Biochemist: The target is an actinomycete protein of the polyketide cyclase/dehydrase and lipid transport family: MVDSTWICARPAVVAAIVADPANWRRWWPELDLEADELRGDKGVRWTVRPTASGESGSMEIWLEPAFDGVVLHYFLRVDAAGDRPMQRRRQTRLTHFHRRRAKGTFWALADQLDPSRTARIGAPR

The starting binder is an antibody Fv: VH: QVQLVQSGAEVKKPGASVKVSCKASGYPFLAVTMNWVRQAPRQGLEWMGMIIPSDGFSRYAQKFKDRVTMTRDTSTSTVYMELSSLRSEDTAVYYCARRSDFREGNFGILYWGQGTLVTVSS VL: DIVMTQTPLSLSVTPGQPASISCRSSESLLNDDGDTYLYWYLHKPGQPPQLLIYLASNRESGVPDRFSGSGSGTDFTLKISRVEAEDVGVYYCMQWLQGLPTFGGGTKVEIK

Co-folded model of the target and the binder:
Amino acid sequence: MVDSTWICARPAVVAAIVADPANWRRWWPELDLEADELRGDKGVRWTVRPTASGESGSMEIWLEPAFDGVVLHYFLRVDAAGDRPMQRRRQTRLTHFHRRRAKGTFWALADQLDPSRTARIGAPR
Amino acid sequence: QVQLVQSGAEVKKPGASVKVSCKASGYPFLAVTMNWVRQAPRQGLEWMGMIIPSDGFSRYAQKFKDRVTMTRDTSTSTVYMELSSLRSEDTAVYYCARRSDFREGNFGILYWGQGTLVTVSS
Amino acid sequence: DIVMTQTPLSLSVTPGQPASISCRSSESLLNDDGDTYLYWYLHKPGQPPQLLIYLASNRESGVPDRFSGSGSGTDFTLKISRVEAEDVGVYYCMQWLQGLPTFGGGTKVEIK
């Protein structure tokens, strides 16, 4: 699952927020996360440790500087243990859940960091 | 393999508009910004703007801000650049271009479309 | 915007001889991650631009080792140790530290 959000803030400000473990617990309470790479103002990579159902994977944020802000790119890959593909219906449900959560989380962050932000989402497709 | 395939060459009169398409494949379309860069014969390379495919948010270089619109169609993994009020100095090759991502690790422009020649002549 | 200034505007080089292209930025391109966000491209007629050097000094995959980039802060150099016929084209430096990317004016390289 992948998603991107424009945030009108300096990359270092966004980087400090995404690197703070207190925020990970608040944003992803259902994920067991271990940061395995910190890249300053470029973002964070995590290992997603196995769930009770044996699902594990990786999560990344990379911050692409652009204009007076940053594009936050969010990546989440969670697979069944032992390299077996997850059931298609379950994979669809998880993809939908994580996409909605990513949009809500990072749109809220964008609003917090740029109070003048309006609903520019939905510019012509 | 990452591919960016653009629409064909166009000939336009001054004052008209042009809409160039760029179909992306070989990577997660929503995960990376798409950029437009043009090369005019006498002016070299110019960045025109970018679009975020996931929500359609776009930002434009000041030079083009009033005349350019970038859009996308997520169902076809296609971005569009429309330039209006064309002038003779808009004669150029127009490229869609993708920045390298975190896994590629350099953050430069790595993947380019084949280019679309737009000729503006009376 | 960060202004990128290239010199020379053109070079005429005997095959097998070295070439050197300079690029200067109006601001330091060093980021707080320790990397310098300076790129070199070659643009040949009828082809899209090709990335040669990324982050000031690293060769992109598939680029011959006769190409090298150096420099830091605001002053950068692309060197070609032995110019070959296939190296003809216009060379551009580009920065993308933050904000929008900007290109130098280009250096046309020709064979004598």
């Amino acid at each position: 699952m992948v998603d991107s959000t424009w945030i009108c803030a300096r990359p270092a400000v966004v980087a400090a927020i995404v690197a703070d473990p207190a925020n990970w617990r608040r944003w992803w309470p259902e994920l067991d996360l271990e940061a395995d790479e910190l890249r300053g103002d470029k973002g964070v990579r995590w290992t997603v440790r196995p769930t009770a159902s044996g699902e594990s994977g990786s999560m990344e944020i990379w911050l692409e500087p652009a204009f007076d802000g940053v594009v936050l790119h969010y990546f989440l890959r969670v697979d069944a243990a032992g390299d077996r593909p997850m059931q298609r219906r379950r994979q669809t449900r998880l993809t939908h859940f994580h996409r909605r959560r990513a949009k809500g989380t990072f749109w809220a962050l964008a609003d917090q960091l740029d109070p003048s932000r309006t609903a520019r989402i939905g510019a012509p497709r | 393999q990452v591919q960016l395939v653009q629409s064909g060459a166009e000939v336009k009169k001054p004052g008209a508009s042009v809409k160039v398409s760029c179909k992306a494949s070989g990577y997660p379309f929503l995960a990376v910004t798409m950029n437009w860069v043009r090369q005019a014969p006498r002016q070299g390379l110019e960045w025109m703007g970018m679009i975020i495919p996931s929500d359609g948010f776009s930002r434009y270089a000041q030079k083009f801000k009033d005349r350019v619109t970038m859009t996308r169609d997520t169902s076809t993994s296609t971005v569009y650049m429309e330039l209006s009020s064309l002038r003779s100095e808009d004669t150029a090759v127009y490229y869609c271009a993708r920045r390298s991502d975190f896994r590629e690790g350099n953050f430069g422009i790595l993947y380019w479309g084949q280019g679309t020649l737009v000729t503006v002549s009376s | 915007d960060i202004v990128m200034t290239q010199t020379p505007l053109s070079l005429s080089v005997t095959p097998g001889q070295p070439a050197s292209i300079s690029c200067r930025s109006s601001e330091s391109l060093l980021n707080d991650d320790g990397d310098t966000y300076l790129y070199w491209y070659l643009h040949k007629p009828g082809q899209p631009p090709q990335l040669l050097i990324y982050l000031a000094s690293n060769r992109e995959s598939g680029v011959p080792d006769r190409f090298s980039g150096s420099g830091s802060g605001t002053d950068f150099t692309l060197k070609i140790s032995r110019v070959e016929a296939e190296d003809v084209g216009v060379y551009y430096c580009m920065q993308w530290l933050q904000g929008l990317p900007t290109f130098g004016g280009g250096t046309k390289v020709e064979i004598k």

With residues numbered sequentially along each chain, where do they meet?

Structural biologist: The heavy chain covers target strands bearing Trp6, Trp62, Glu64, Val71 and Phe75. The light chain lies near target Asp41, Lys42 and Pro65, and both chains reach target Phe67 in a loop. All structures and outcomes here are a model's predictions, not laboratory measurements.

Biochemist: Take the best design so far as the reference, beginning with this Fv. What does heavy-chain Thr33→Trp + Phe57→Asp do?

Structural biologist: That mutant is expected to be a weaker binder. In the reference, Thr33 of CDR-H1 hydrogen-bonds to target Glu64 and rests against target Val71, while Phe57 of CDR-H2 contacts target Trp6. The mutant cannot be placed reliably, so its contacts are unknown. Tryptophan may crowd a small site, and aspartate is probably a poor partner for an aromatic ring.

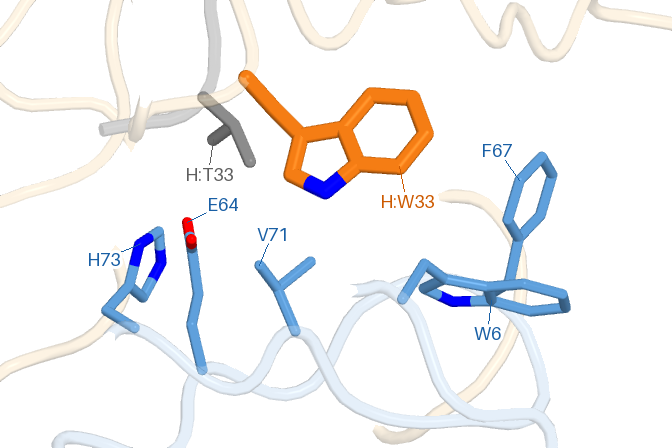
Heavy-chain Thr33→Trp, with the old side chain gray, the new one orange, and target residues including Glu64 and Val71 blue. The close-ups each come from a single predicted structure, whose polar contacts are dashed; the text goes by what most predictions agree on, which may be fewer bonds.

Biochemist: And heavy-chain Thr33→Ser + Phe102→Tyr?

Structural biologist: Again a weaker binder is expected. Phe102 in CDR-H3 lies against target Arg39, Glu60 and Trp62, and its backbone hydrogen-bonds to that arginine. Serine removes only a methyl group and tyrosine adds only a hydroxyl, yet no dependable pose emerges to show which matters.

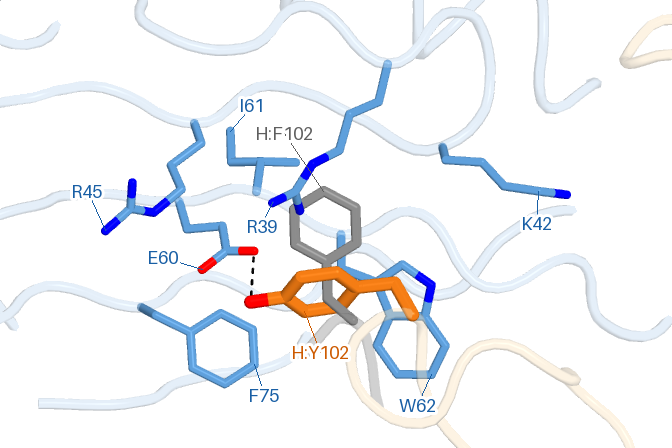
Heavy-chain Phe102→Tyr beside target Arg39, Glu60 and Trp62.

Biochemist: What about heavy-chain Thr33→Asn + Phe102→Gln?

Structural biologist: This too is expected to be a weaker binder, and its placement is uncertain. The amides may fail to replace threonine's compact branch and phenylalanine's nonpolar face. All three mutants lose heavy-chain Thr33, which suggests it matters, but none changes it alone.

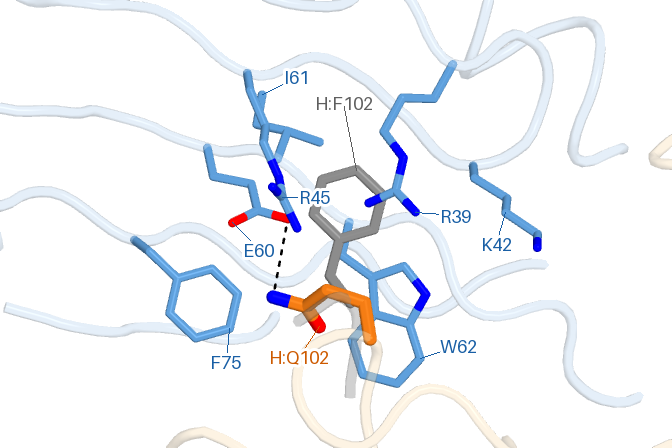
Heavy-chain Phe102→Gln with target Arg39, Glu60 and Trp62.

Biochemist: How does light-chain Asn31→Phe + Leu100→Asp fare?

Structural biologist: The prediction is a weaker binder, so the starting Fv remains the reference. Asn31 in CDR-L1 hydrogen-bonds to target Asp41, which a phenyl ring cannot do. Leu100 in CDR-L3 grazes target Phe67, an unlikely partner for a carboxylate. Without a trustworthy mutant pose, both explanations are inferences.

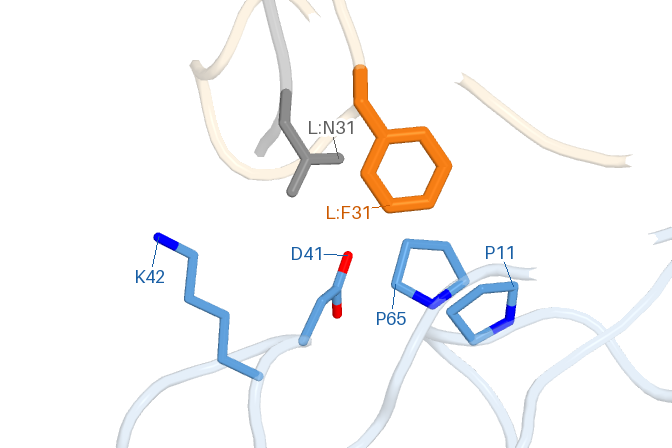
Light-chain Asn31→Phe near target Asp41, Lys42 and Pro65.

Biochemist: What about heavy-chain Phe102→Pro + light-chain Trp96→Lys?

Structural biologist: It is expected to be a much stronger binder and becomes the reference. Light-chain Trp96 in CDR-L3 only brushes target Pro65, whereas lysine forms a salt bridge with target Glu64. Heavy-chain Pro102 gives up phenylalanine's contacts and settles against target His73 and Phe75.

The pose also shifts. Heavy-chain Ser54 and Asp55 gain a hydrogen bond and a salt bridge to target Lys103, and heavy-chain Ala31 takes over from Leu30 in bonding to target Ser4. Charge pairing and a stiffer loop could both help, but their contributions cannot be separated.

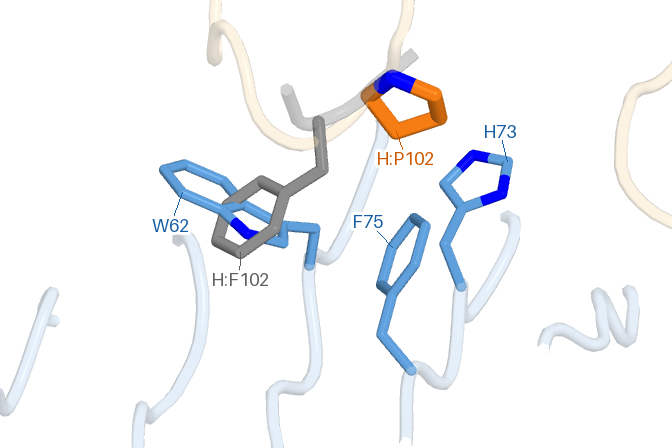
Heavy-chain Phe102→Pro with target Trp62, His73 and Phe75, the old binder overlaid on the new pose.

Biochemist: And light-chain Asp32→His?

Structural biologist: Predicted binding is about the same, so the reference stays. Asp32 in CDR-L1 sits near target Asp41, putting two negative charges together. Histidine removes that pairing but hardly reaches target Ala12 and Asp41. Relieving the repulsion apparently is not enough here.

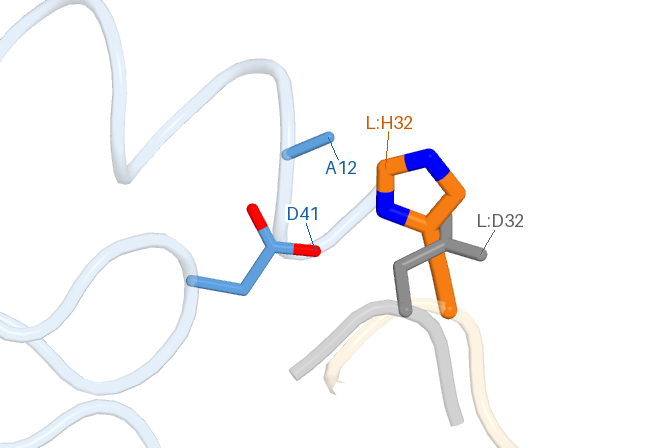
Light-chain Asp32→His beside target Ala12 and Asp41.

Biochemist: What does heavy-chain Arg103→Phe do?

Structural biologist: It is expected to be a comparable binder and is not kept. Arg103 in CDR-H3 lies along target Glu60, Trp62 and Phe75; phenylalanine contacts target Glu60, Phe75 and Arg77. As the pose moves, heavy-chain Phe57 picks up target Phe67, while heavy-chain Ser54 and Asp55 lose their bonds to target Asp3 and Lys103. These and other exchanges may cancel, and bulk may matter more than charge at this position.

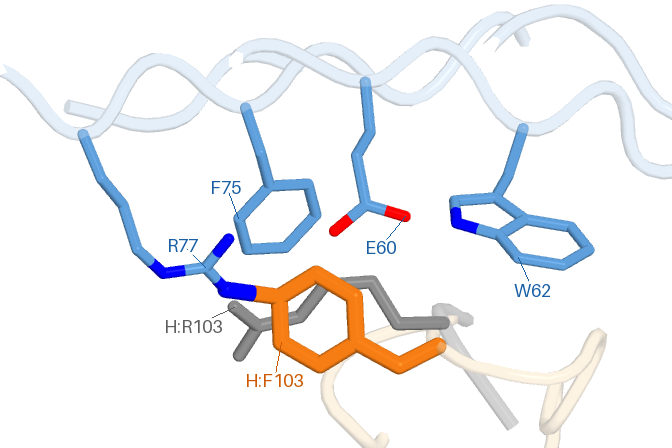
Heavy-chain Arg103→Phe among target Glu60, Trp62, Phe75 and Arg77.

Biochemist: And light-chain Leu100→Pro?

Structural biologist: A stronger binder is expected, and this is the new reference. Leucine has no consistent target contact at this stage, while proline sits against target Phe67. Proline rings pair well with aromatic faces, and the restricted backbone may also steady CDR-L3. As the only substitution, it earns the credit.

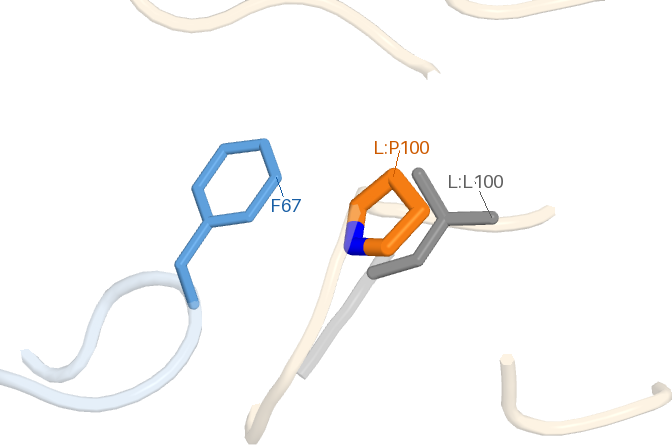
Light-chain Leu100→Pro next to target Phe67.

Biochemist: How about heavy-chain Arg103→Gly + light-chain Pro100→Arg?

Structural biologist: That pair is expected to give a weaker binder and is set aside. Heavy-chain Gly103 loses the packing against target Glu60 and Phe75 and only skims Trp62. Light-chain Arg100 still contacts target Phe67, but the pose changes. Other CDR-H3 residues move onto target Trp62, while heavy-chain Trp47 leaves target Phe67 and heavy-chain Ile52 leaves target Ser4 and Trp6. Lost bulk or looser loops could be responsible.

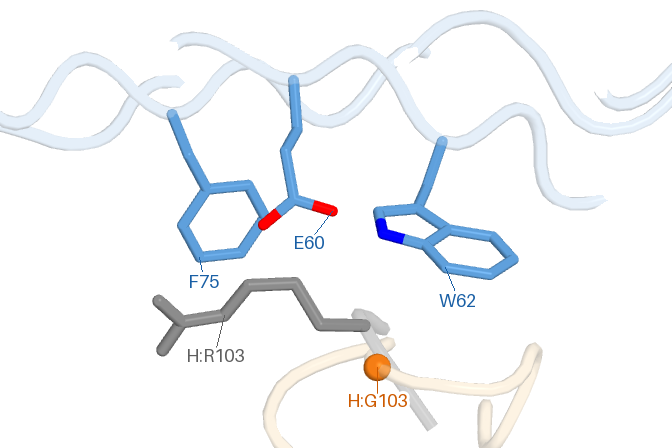
Heavy-chain Arg103→Gly with target Glu60, Trp62 and Phe75.

Biochemist: What happens with heavy-chain Ile52→Leu + Glu104→Ser?

Structural biologist: The mutant is expected to be a much weaker binder, so the reference holds. Ile52 in CDR-H2 fits against target Ser4, Trp6 and Val71; leucine makes only glancing contact with the first two. Neither residue at heavy-chain position 104 touches the target consistently.

Heavy-chain Ser54 and Asp55 also lose their bonds to target Asp3 and Lys103, but heavy-chain Arg103→Phe tolerates those losses. I therefore suspect isoleucine's branching near the backbone is important, although an indirect effect through CDR-H3 remains possible.

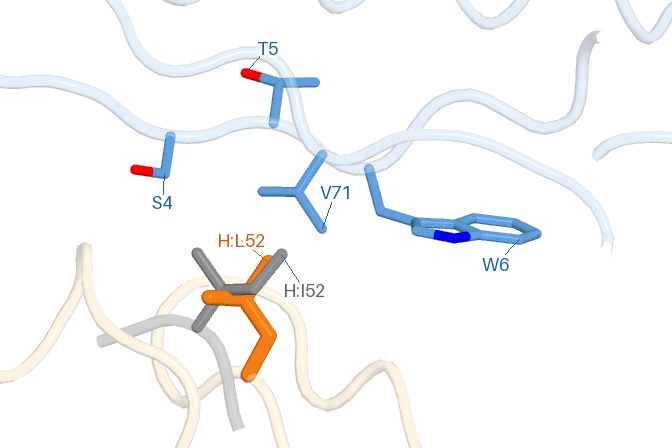
Heavy-chain Ile52→Leu beside target Ser4, Trp6 and Val71.

Biochemist: And heavy-chain Arg99→Thr + light-chain Asp32→Ser?

Structural biologist: This one is expected to be a stronger binder, and both substitutions enter the reference. Light-chain Ser32 replaces the repulsion from target Asp41 with a hydrogen bond, which histidine does not supply. Heavy-chain Thr99 in CDR-H3 gives up arginine's salt bridge and scarcely meets target Glu64. However, heavy-chain Thr33 regains its hydrogen bond to that glutamate, and heavy-chain Met50 adds contact with target Ala66. With light-chain Lys96 already pairing the charge, the arginine may be dispensable, though neither substitution is tested alone.

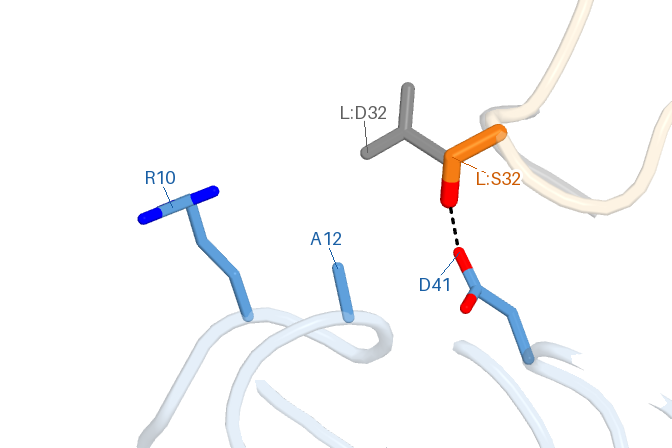
Light-chain Asp32→Ser near target Arg10, Ala12 and Asp41.

Biochemist: What about light-chain Asp33→Glu?

Structural biologist: Expected binding is essentially unchanged, and aspartate stays. This CDR-L1 residue contacts target Asp41 and Lys42. The longer glutamate touches target Gly40 and Asp41, bringing like charges close, while heavy-chain Ala31 gains a backbone hydrogen bond to target His73. Those effects may offset each other.

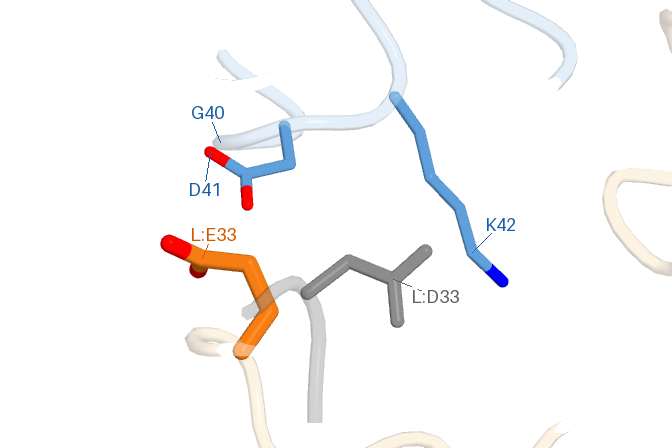
Light-chain Asp33→Glu with target Gly40, Asp41 and Lys42.

Biochemist: How does heavy-chain Arg59→Tyr + light-chain Gly99→Ala fare?

Structural biologist: It is expected to be a weaker binder, so neither is kept. Heavy-chain Arg59 in CDR-H2 lies against target Trp6 and Phe67 and forms a salt bridge with target Asp68; tyrosine retains only Phe67. Light-chain Gly99 in CDR-L3 makes a backbone-to-backbone hydrogen bond with target Phe67, which alanine exchanges for simple packing. Light-chain Pro100 also loses that ring, and heavy-chain Thr33 loses its bond to target Glu64. The missing charge, a loop displaced by the added methyl, or both could explain it.

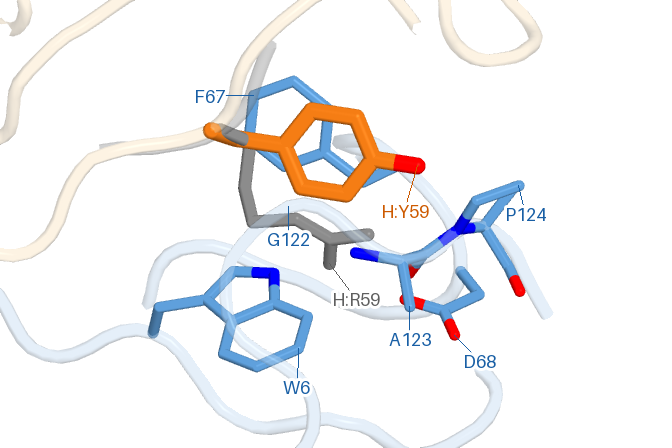
Heavy-chain Arg59→Tyr beside target Trp6, Phe67 and Asp68.

Biochemist: And heavy-chain Phe57→Trp?

Structural biologist: A binder of similar strength is predicted, leaving the reference unchanged. Tryptophan keeps the contact with target Trp6 and extends to target Arg117 and Ala123, with new hydrogen bonds elsewhere. The contacts do not explain why this brings no gain.

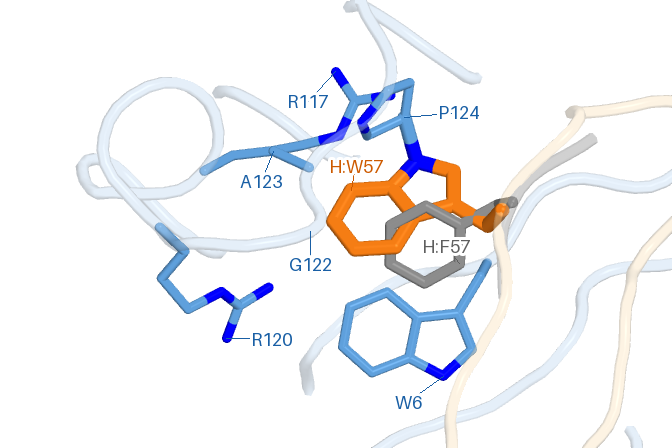
Heavy-chain Phe57→Trp with target Trp6, Arg117 and Ala123.

Biochemist: Which design ranks highest overall?

Structural biologist: The one carrying heavy-chain Arg99→Thr + Phe102→Pro and light-chain Asp32→Ser + Trp96→Lys + Leu100→Pro. Its interface is confidently modelled, and it is expected to be a much stronger binder than the starting Fv.

Its sequence is: VH: QVQLVQSGAEVKKPGASVKVSCKASGYPFLAVTMNWVRQAPRQGLEWMGMIIPSDGFSRYAQKFKDRVTMTRDTSTSTVYMELSSLRSEDTAVYYCARTSDPREGNFGILYWGQGTLVTVSS VL: DIVMTQTPLSLSVTPGQPASISCRSSESLLNSDGDTYLYWYLHKPGQPPQLLIYLASNRESGVPDRFSGSGSGTDFTLKISRVEAEDVGVYYCMQKLQGPPTFGGGTKVEIK

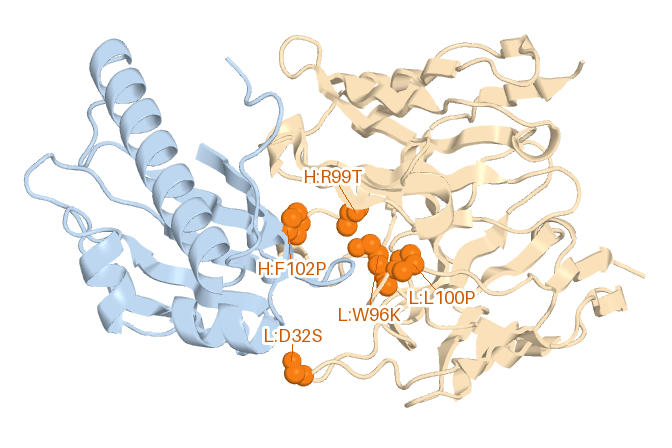
The whole final complex, with the target pale blue, the binder pale orange, and side chains that differ from the start as orange spheres.

Biochemist: So what does this target want from a binder?

Structural biologist: The predictions favor a close fit around its aromatic residues. Target Phe67 is held by heavy-chain Trp47 and Arg59, light-chain Pro100 and the backbone of light-chain Gly99. Target Trp6 suits the branched heavy-chain Ile52 and an aromatic ring at heavy-chain position 57. Target Trp62 and Phe75 take the compact heavy-chain Pro102 with a large side chain at 103.

They also favor complementary partners for its acids: light-chain Lys96 and heavy-chain Thr33 for target Glu64, a small neutral hydrogen-bond donor at light-chain position 32 for target Asp41, and heavy-chain Arg59 for target Asp68.

The warnings come from paired substitutions, so they are less certain. The predictions argue against replacing heavy-chain Thr33, Ile52 or Arg59, stripping the side chain from heavy-chain position 103, enlarging light-chain Gly99, or putting a charge at light-chain position 100. Simply enlarging a side chain that already makes contact brings no predicted benefit here.